# Designing a minibinder for a RelE/ParE family toxin

How can a small protein cover an oily patch while accommodating the charges around it? On this target, a type II toxin-antitoxin system RelE/ParE family toxin from a Bacteroidota bacterium, the site mixes aromatic and aliphatic side chains with lysine and glutamates, mostly on helices. The 85-residue binder meets it mainly with β-strands.

Target sequence (possibly one domain of the protein): MEKEIIWSPRSKQTFAKVIEYLEQEWTEKEVFSFVAKVEKVLSLISTGNIKFRSSGRENVHEVLITKHNLLIYRIKPSHIELLRFYDTRQNPRKKKF

Starting binder: MSEKERKRYEKNLRIAEELLEKLKKGELTKEDLKKVSGSDFNSSFYYGNMYVGDSLFIVLVRKGKATIYFKSDGKLFAESAPLKQ

The predicted pose of the binder on its target:
Amino acid sequence: MEKEIIWSPRSKQTFAKVIEYLEQEWTEKEVFSFVAKVEKVLSLISTGNIKFRSSGRENVHEVLITKHNLLIYRIKPSHIELLRFYDTRQNPRKKKF
Amino acid sequence: MSEKERKRYEKNLRIAEELLEKLKKGELTKEDLKKVSGSDFNSSFYYGNMYVGDSLFIVLVRKGKATIYFKSDGKLFAESAPLKQ
């Protein structure tokens, strides 16, 4: 059974920042490609059968969307909670929790 | 599917159809975006999303242009048009 994906306010904010950066520095095709990759990853984690690398906290995991963009999420009994998107080029300290 | 899930699906489907129709007609306004969970980050940038069933629906506005990303038959699509003042 697929779990519901819940976007925290922080994950919405940080996703929007990645999109804003991509639109400033890159093309609309690259923004579309990023959105497509995010959608694919969300589909995979929603199945509950695939767990990506632990982020060092209980039930908190991390997954690369691209070479420079990481998604941090938490697995809960009834849903998957997206915690934040992280761009390693812009803010190396954001990985802390 | 529970009754709560069906009601949420029907509500979000109606919103997605309305927003896409308005976007294609060049009639989408910033007021319309209140129907999607999201935030203004500044005067020229908006981001919101919701689910229509298991399909992610994203609205992005930057520099007066609205783009909607949506999934249909397993494929991701994007539609763009200027936001109506």

All structures and binding effects here come from computation, not experiment. Every mutation is in the binder, and each variant is made from and compared with the working design, the best one so far.

## Variant 1: R8Y and F41W

Problem: Binder R8, in the first helix, forms a salt bridge with target E4, and loop residue F41 rests on target A16. What happens when both become large aromatics?

Solution: The pair is predicted to be damaging. No reliable pose emerges, so the lost charge and added bulk cannot be judged separately.

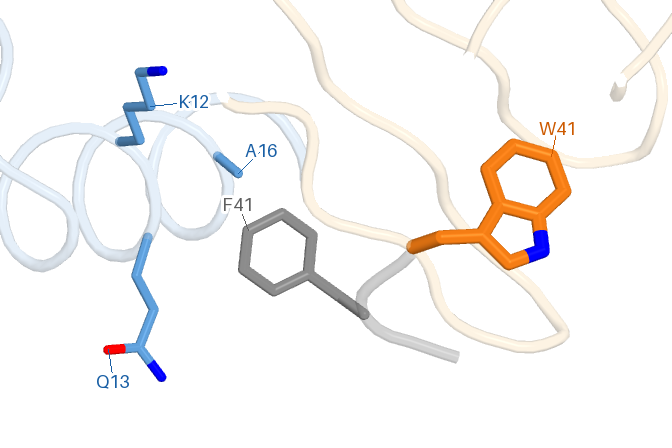
F41W near target K12, Q13 and A16, with the variant laid onto the earlier pose (old side chain gray, new orange, target blue). Throughout, dashed lines are the polar contacts of just the one model drawn; the text goes by what most predictions agree on, which may be fewer bonds.

## Variant 2: R8Q and F41M

Problem: What if the same positions, facing target E4 and A16, take glutamine and methionine?

Solution: These mutations are predicted to be tolerated, with little change, and are not adopted. Binder Q8 has no lasting partner, while M41 lies against target A16 and K17. The E4 salt bridge appears dispensable.

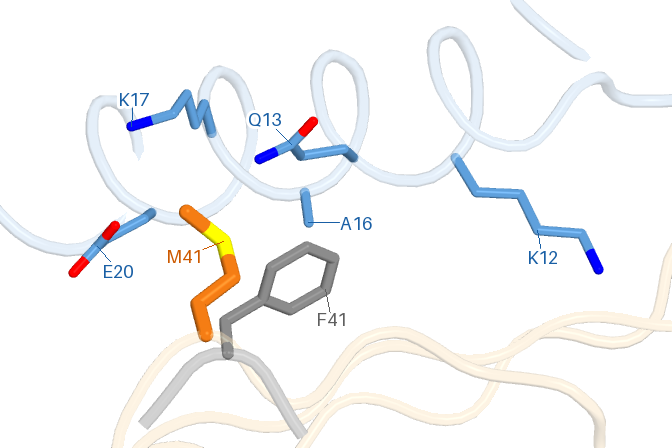
F41M with target K12, Q13, A16, K17 and E20.

## Variant 3: L76I

Problem: Binder L76, on strand 4, contacts target F32, V35 and A36. How does its isomer fare?

Solution: Isoleucine is predicted to be damaging, leaving the pose uncertain. It branches closer to the backbone, which may fit this patch poorly despite its similar hydrophobicity.

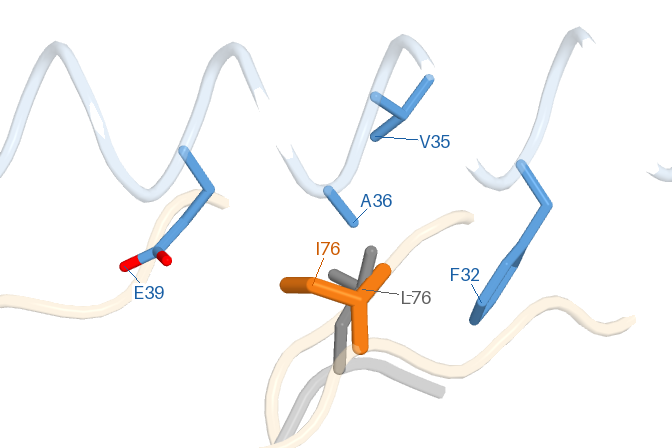
L76I with target F32, V35, A36 and E39.

## Variant 4: Y47M

Problem: Binder Y47, on strand 1, lies against target K12, F15 and A16. What does methionine do here?

Solution: The mutation is predicted to be advantageous and enters the working design. M47 touches target W7, K12 and F15. A flexible nonpolar chain may settle among these residues more easily than a rigid ring.

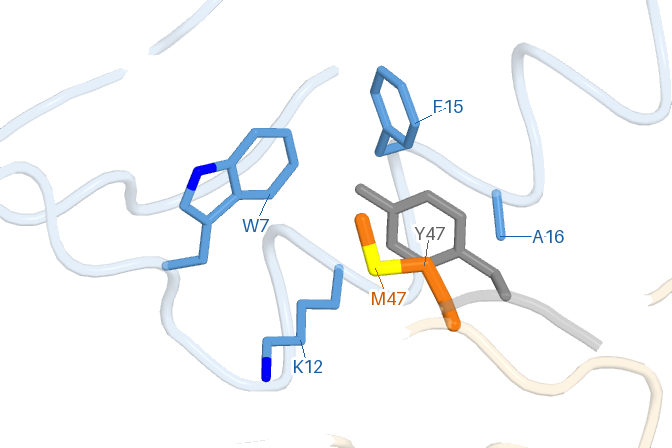
Y47M with target W7, K12, F15 and A16.

## Variant 5: S39R and R62K

Problem: Binder loop residue S39 grazes target K12. On strand 2, R62 contacts target E20 and E23, forming a salt bridge with the latter. What follows from arginine at 39 and lysine at 62?

Solution: Together they are predicted to be severely damaging, and no dependable pose is found. Binder R39 might repel target K12, and lysine has less reach than arginine, but either mutation could be responsible.

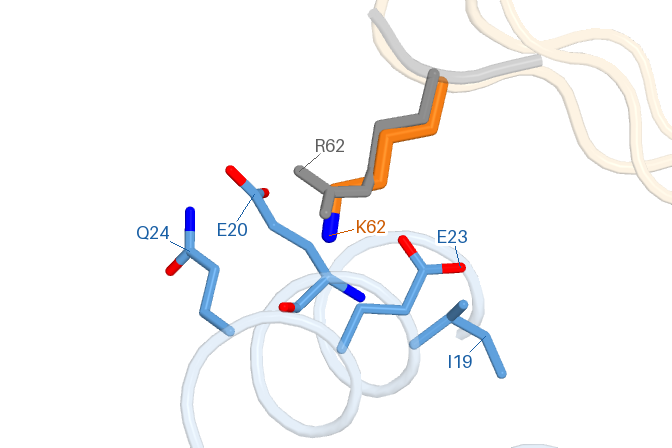
R62K near target I19, E20, E23 and Q24, with the variant laid onto the earlier pose.

## Variant 6: L60Q

Problem: Binder L60, on strand 2, covers target A16 and I19. What is the effect of a similarly sized amide?

Solution: Glutamine is predicted to be highly damaging, with no well-defined complex. Burying a polar group against nonpolar side chains probably sacrifices its hydrogen bonds to water without replacing them.

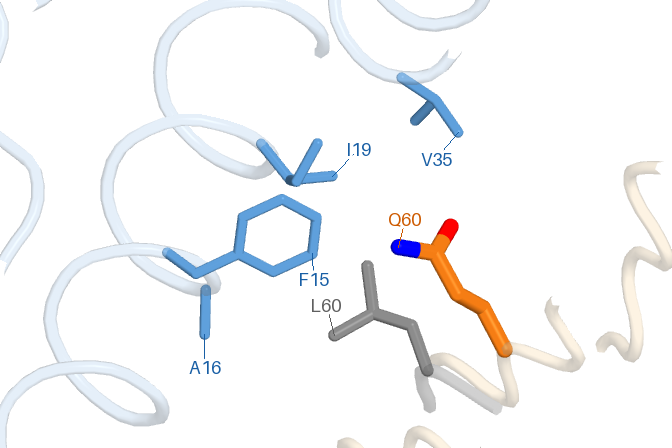
L60Q with target F15, A16, I19 and V35.

## Variant 7: E17D and D40E

Problem: Neither binder E17, in the first helix, nor D40, in a loop, touches the target consistently. What happens when these acids trade identities?

Solution: The exchange is predicted to be damaging. Neither new residue gains a steady partner, so contacts do not explain it. Aspartate's lower helix propensity is one possibility.

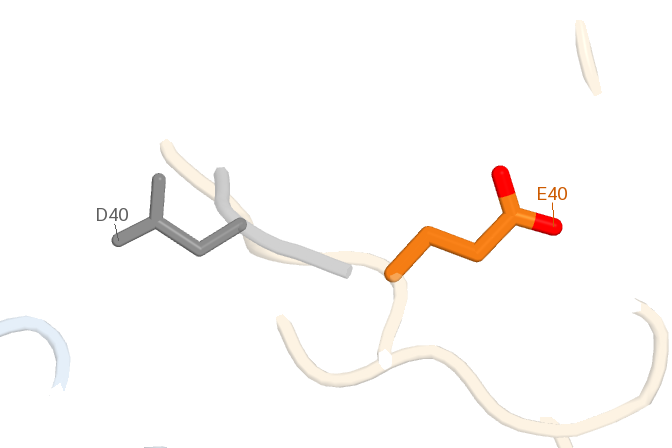
D40E, with the old binder laid onto the new pose and no target residue near enough to draw.

## Variant 8: F77W

Problem: Binder F77, on strand 4, only brushes target F32. What does a larger ring do?

Solution: Tryptophan is predicted to be damaging. Its contact with target F32 is just as marginal, leaving no evident cause at the interface.

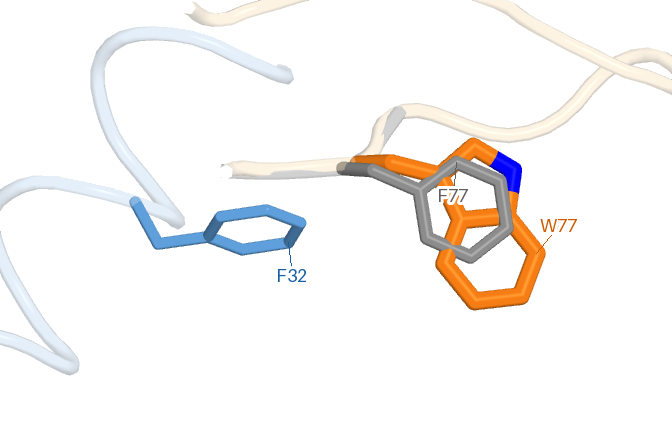
F77W with target F32.

## Variant 9: D54N and K71Q

Problem: Binder loop residue D54 sits near the like charge of target E2, and K71, on strand 3, forms a salt bridge with target E39. What if both become neutral amides?

Solution: This pair is predicted to be strongly advantageous and is carried forward. The pose shifts: binder N54 skims target E39, and Q71 rests on target F32. Binder L56 gains a backbone hydrogen bond to target E39, I58 reaches target V35, and R62 pairs with target E20. Some packing is lost, including binder M47 on target W7. Relieved repulsion and better seating may outweigh the lost salt bridge, though neither mutation is tested alone.

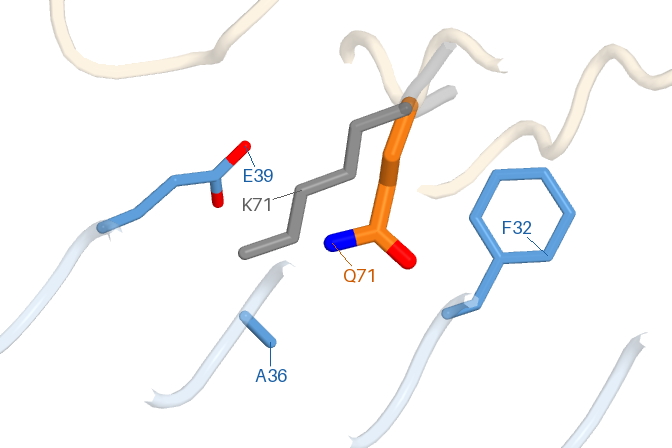
K71Q with target F32, A36 and E39, the old binder laid onto the new pose.

## Variant 10: M47Y and S55N

Problem: Binder M47 now contacts target K12, F15 and A16, while S55, on strand 2, lightly touches target E39. How do tyrosine and asparagine compare?

Solution: They are predicted to be very damaging. Y47 meets target W7, K12 and F15, but N55 has no stable contact. The pose moves, and binder L56 loses its hold on target W7 and E39. This fits the earlier preference for methionine, although S55N may contribute.

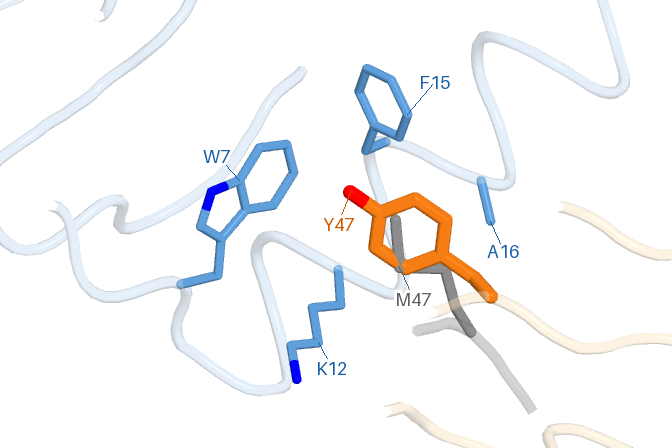
M47Y with target W7, K12, F15 and A16.

## Variant 11: F41W

Problem: In the working design, binder F41 leans on target K12 and Q13. What does tryptophan do on its own?

Solution: The predicted effect is severely damaging. W41 makes no steady contact, and the binder shifts, gaining some packing but losing the hydrogen bond from its L56 to target E39. Since methionine was tolerated in variant 2, the indole may simply be too bulky.

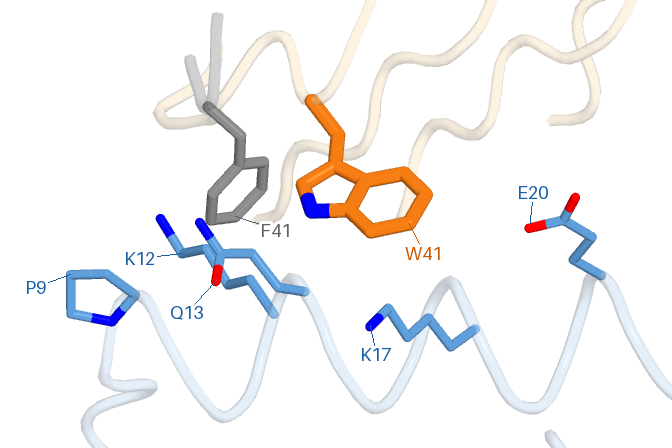
F41W with target P9, K12, Q13, K17 and E20.

## Variant 12: L60M and Y69I

Problem: Binder L60 covers target A16 and I19. Y69, on strand 3, spans target I19, E23, V31 and F32 and hydrogen-bonds to E23. What results from methionine and isoleucine here?

Solution: The combination is predicted to be highly damaging. The binder docks differently, with M60 on target F32 and I69 on target F32 and V35. Both leave target I19, and isoleucine cannot replace the hydroxyl's hydrogen bond, so an anchor is probably lost.

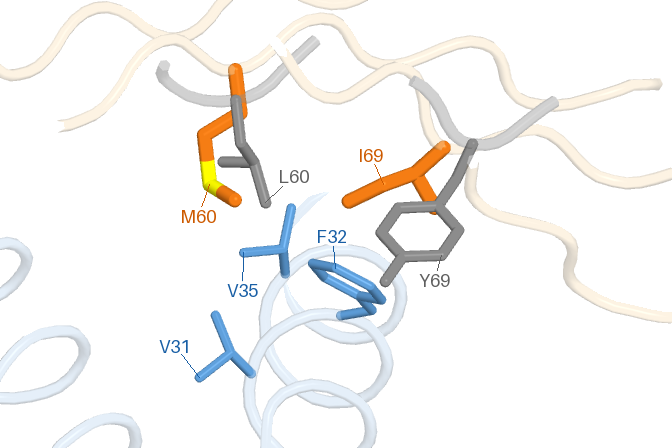
Y69I and L60M with target V31, F32 and V35, the old binder laid onto the new pose.

## Variant 13: S39M and F77W

Problem: Binder S39 makes glancing contact with target P9 and K12, as F77 does with target F32. What if they grow into methionine and tryptophan?

Solution: Prediction finds this very damaging. M39 and W77 only skim target K12 and F32, respectively. The pose shifts, and despite new contacts elsewhere, binder L56 loses its hydrogen bond to target E39. F77W was unfavorable alone, so methionine's share is unclear.

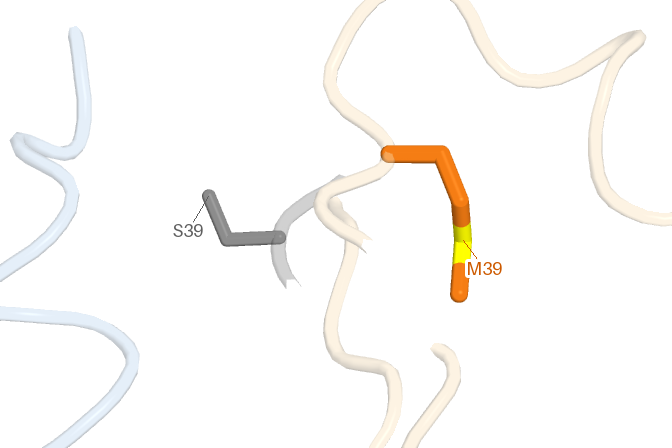
S39M, with the old binder laid onto the new pose and no target residue close enough to show.

## Variant 14: S39E and S55R

Problem: Binder S39 lies at the fringe of target P9 and K12, and S55 at the fringe of target E39. What happens with glutamate at 39 and arginine at 55?

Solution: The pair is predicted to be advantageous and joins the working design. Binder E39 forms a salt bridge with target K12, and binder R55 forms one with target E39. Binder M47 regains target W7, while L56 loses it and R62 releases target E20. Complementary charges probably explain the gain, though their separate contributions are unknown.

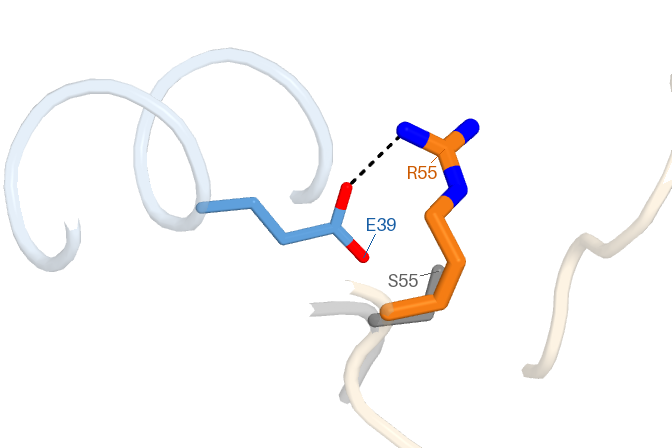
S55R with target E39.

## Variant 15: Y69W and A78P

Problem: Binder Y69 hydrogen-bonds to target E23 and contacts target I19, V31 and F32. A78, on strand 4, sits against target E28 and F32. How do tryptophan and proline fare?

Solution: They are predicted to be strongly damaging. W69 touches target F32 and V35, and P78 only F32. The hydrogen bond to target E23 disappears, as do the salt bridge and hydrogen bond from binder R55 and L56 to target E39. Tyrosine's hydroxyl may be missed, and proline may distort the strand.

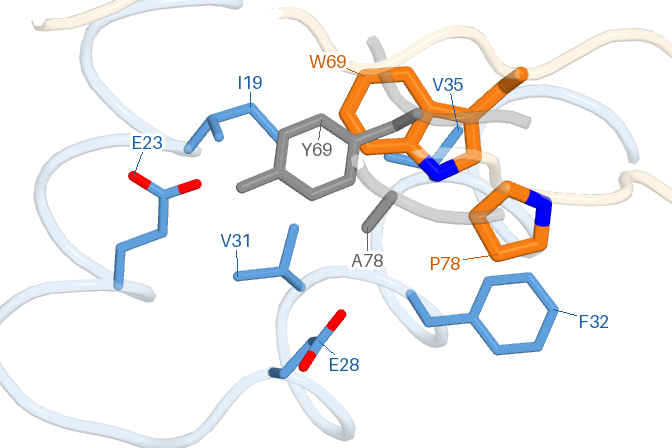
Y69W and A78P with target I19, E23, E28, V31, F32 and V35.

## Variant 16: R62K

Problem: Binder R62 forms a salt bridge with target E23. What does lysine do as the only mutation?

Solution: Although it keeps the charge, lysine is predicted to be damaging. K62 pairs with target E20 instead. Arginine's longer reach and broad guanidinium group may suit target E23 better, consistent with variant 5.

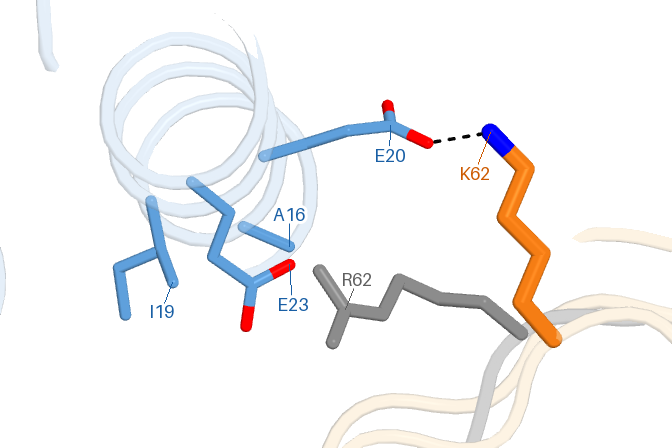
R62K with target A16, I19, E20 and E23.

## Variant 17: F70N and Q71L

Problem: On strand 3, binder F70 grazes target F32, while Q71 rests on that residue and hydrogen-bonds to its backbone. What follows from asparagine at 70 and leucine at 71?

Solution: The predicted result is severely damaging, with no trustworthy pose. Leucine's side chain cannot make that hydrogen bond, and removing F70 may weaken the binder's own fold.

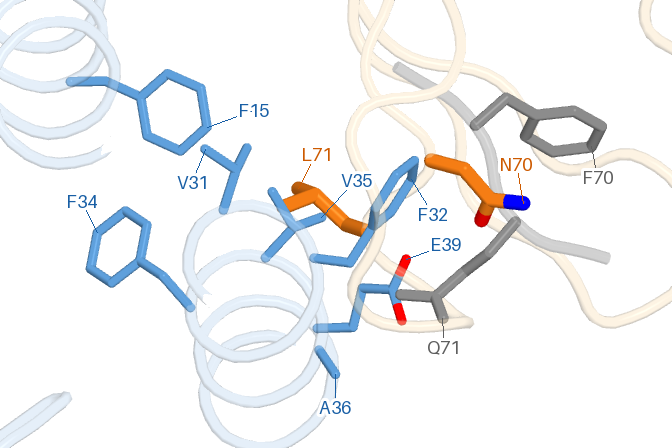
Q71L and F70N near target F15, V31, F32, F34, V35, A36 and E39, with the variant laid onto the earlier pose.

## What this target wants from a binder

The best design is variant 14, carrying S39E, Y47M, D54N, S55R and K71Q. It is predicted to be far better than the start, with a confidently modelled interface.

Final binder: MSEKERKRYEKNLRIAEELLEKLKKGELTKEDLKKVSGEDFNSSFYMGNMYVGNRLFIVLVRKGKATIYFQSDGKLFAESAPLKQ

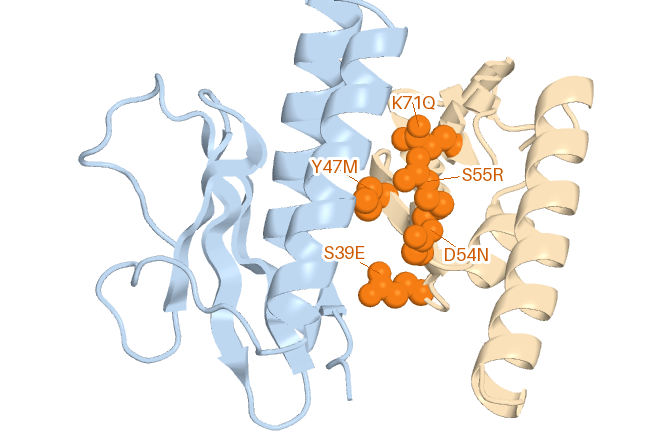
The final complex, with the target pale blue, the binder pale orange and side chains that differ from the start as orange spheres.

The predictions favor a closely fitted nonpolar center: binder M47 against target W7, K12 and F15, L60 on target A16 and I19, and L76 on target F32. Binder F45, N49, I58 and A78 add packing, though only A78 was varied, and never alone.

Around this center, they favor precisely placed polar groups. Binder Y69 combines broad packing with a hydrogen bond to target E23, which also pairs with binder R62. The amide of binder Q71 meets the backbone of target F32. Binder E39 complements target K12, while binder R55 and the L56 backbone hold target E39. Neutral asparagine at binder position 54 accompanies the largest gain.

They disfavor tryptophan at binder positions 41 and 77, glutamine at 60, isoleucine at 76 and lysine at 62. Replacing binder Y69 or Q71 also looks risky, although that evidence comes from paired mutations. At this site, keeping a side chain's charge or hydrophobicity is often not enough, and the predictions favor matching its shape and reach as well.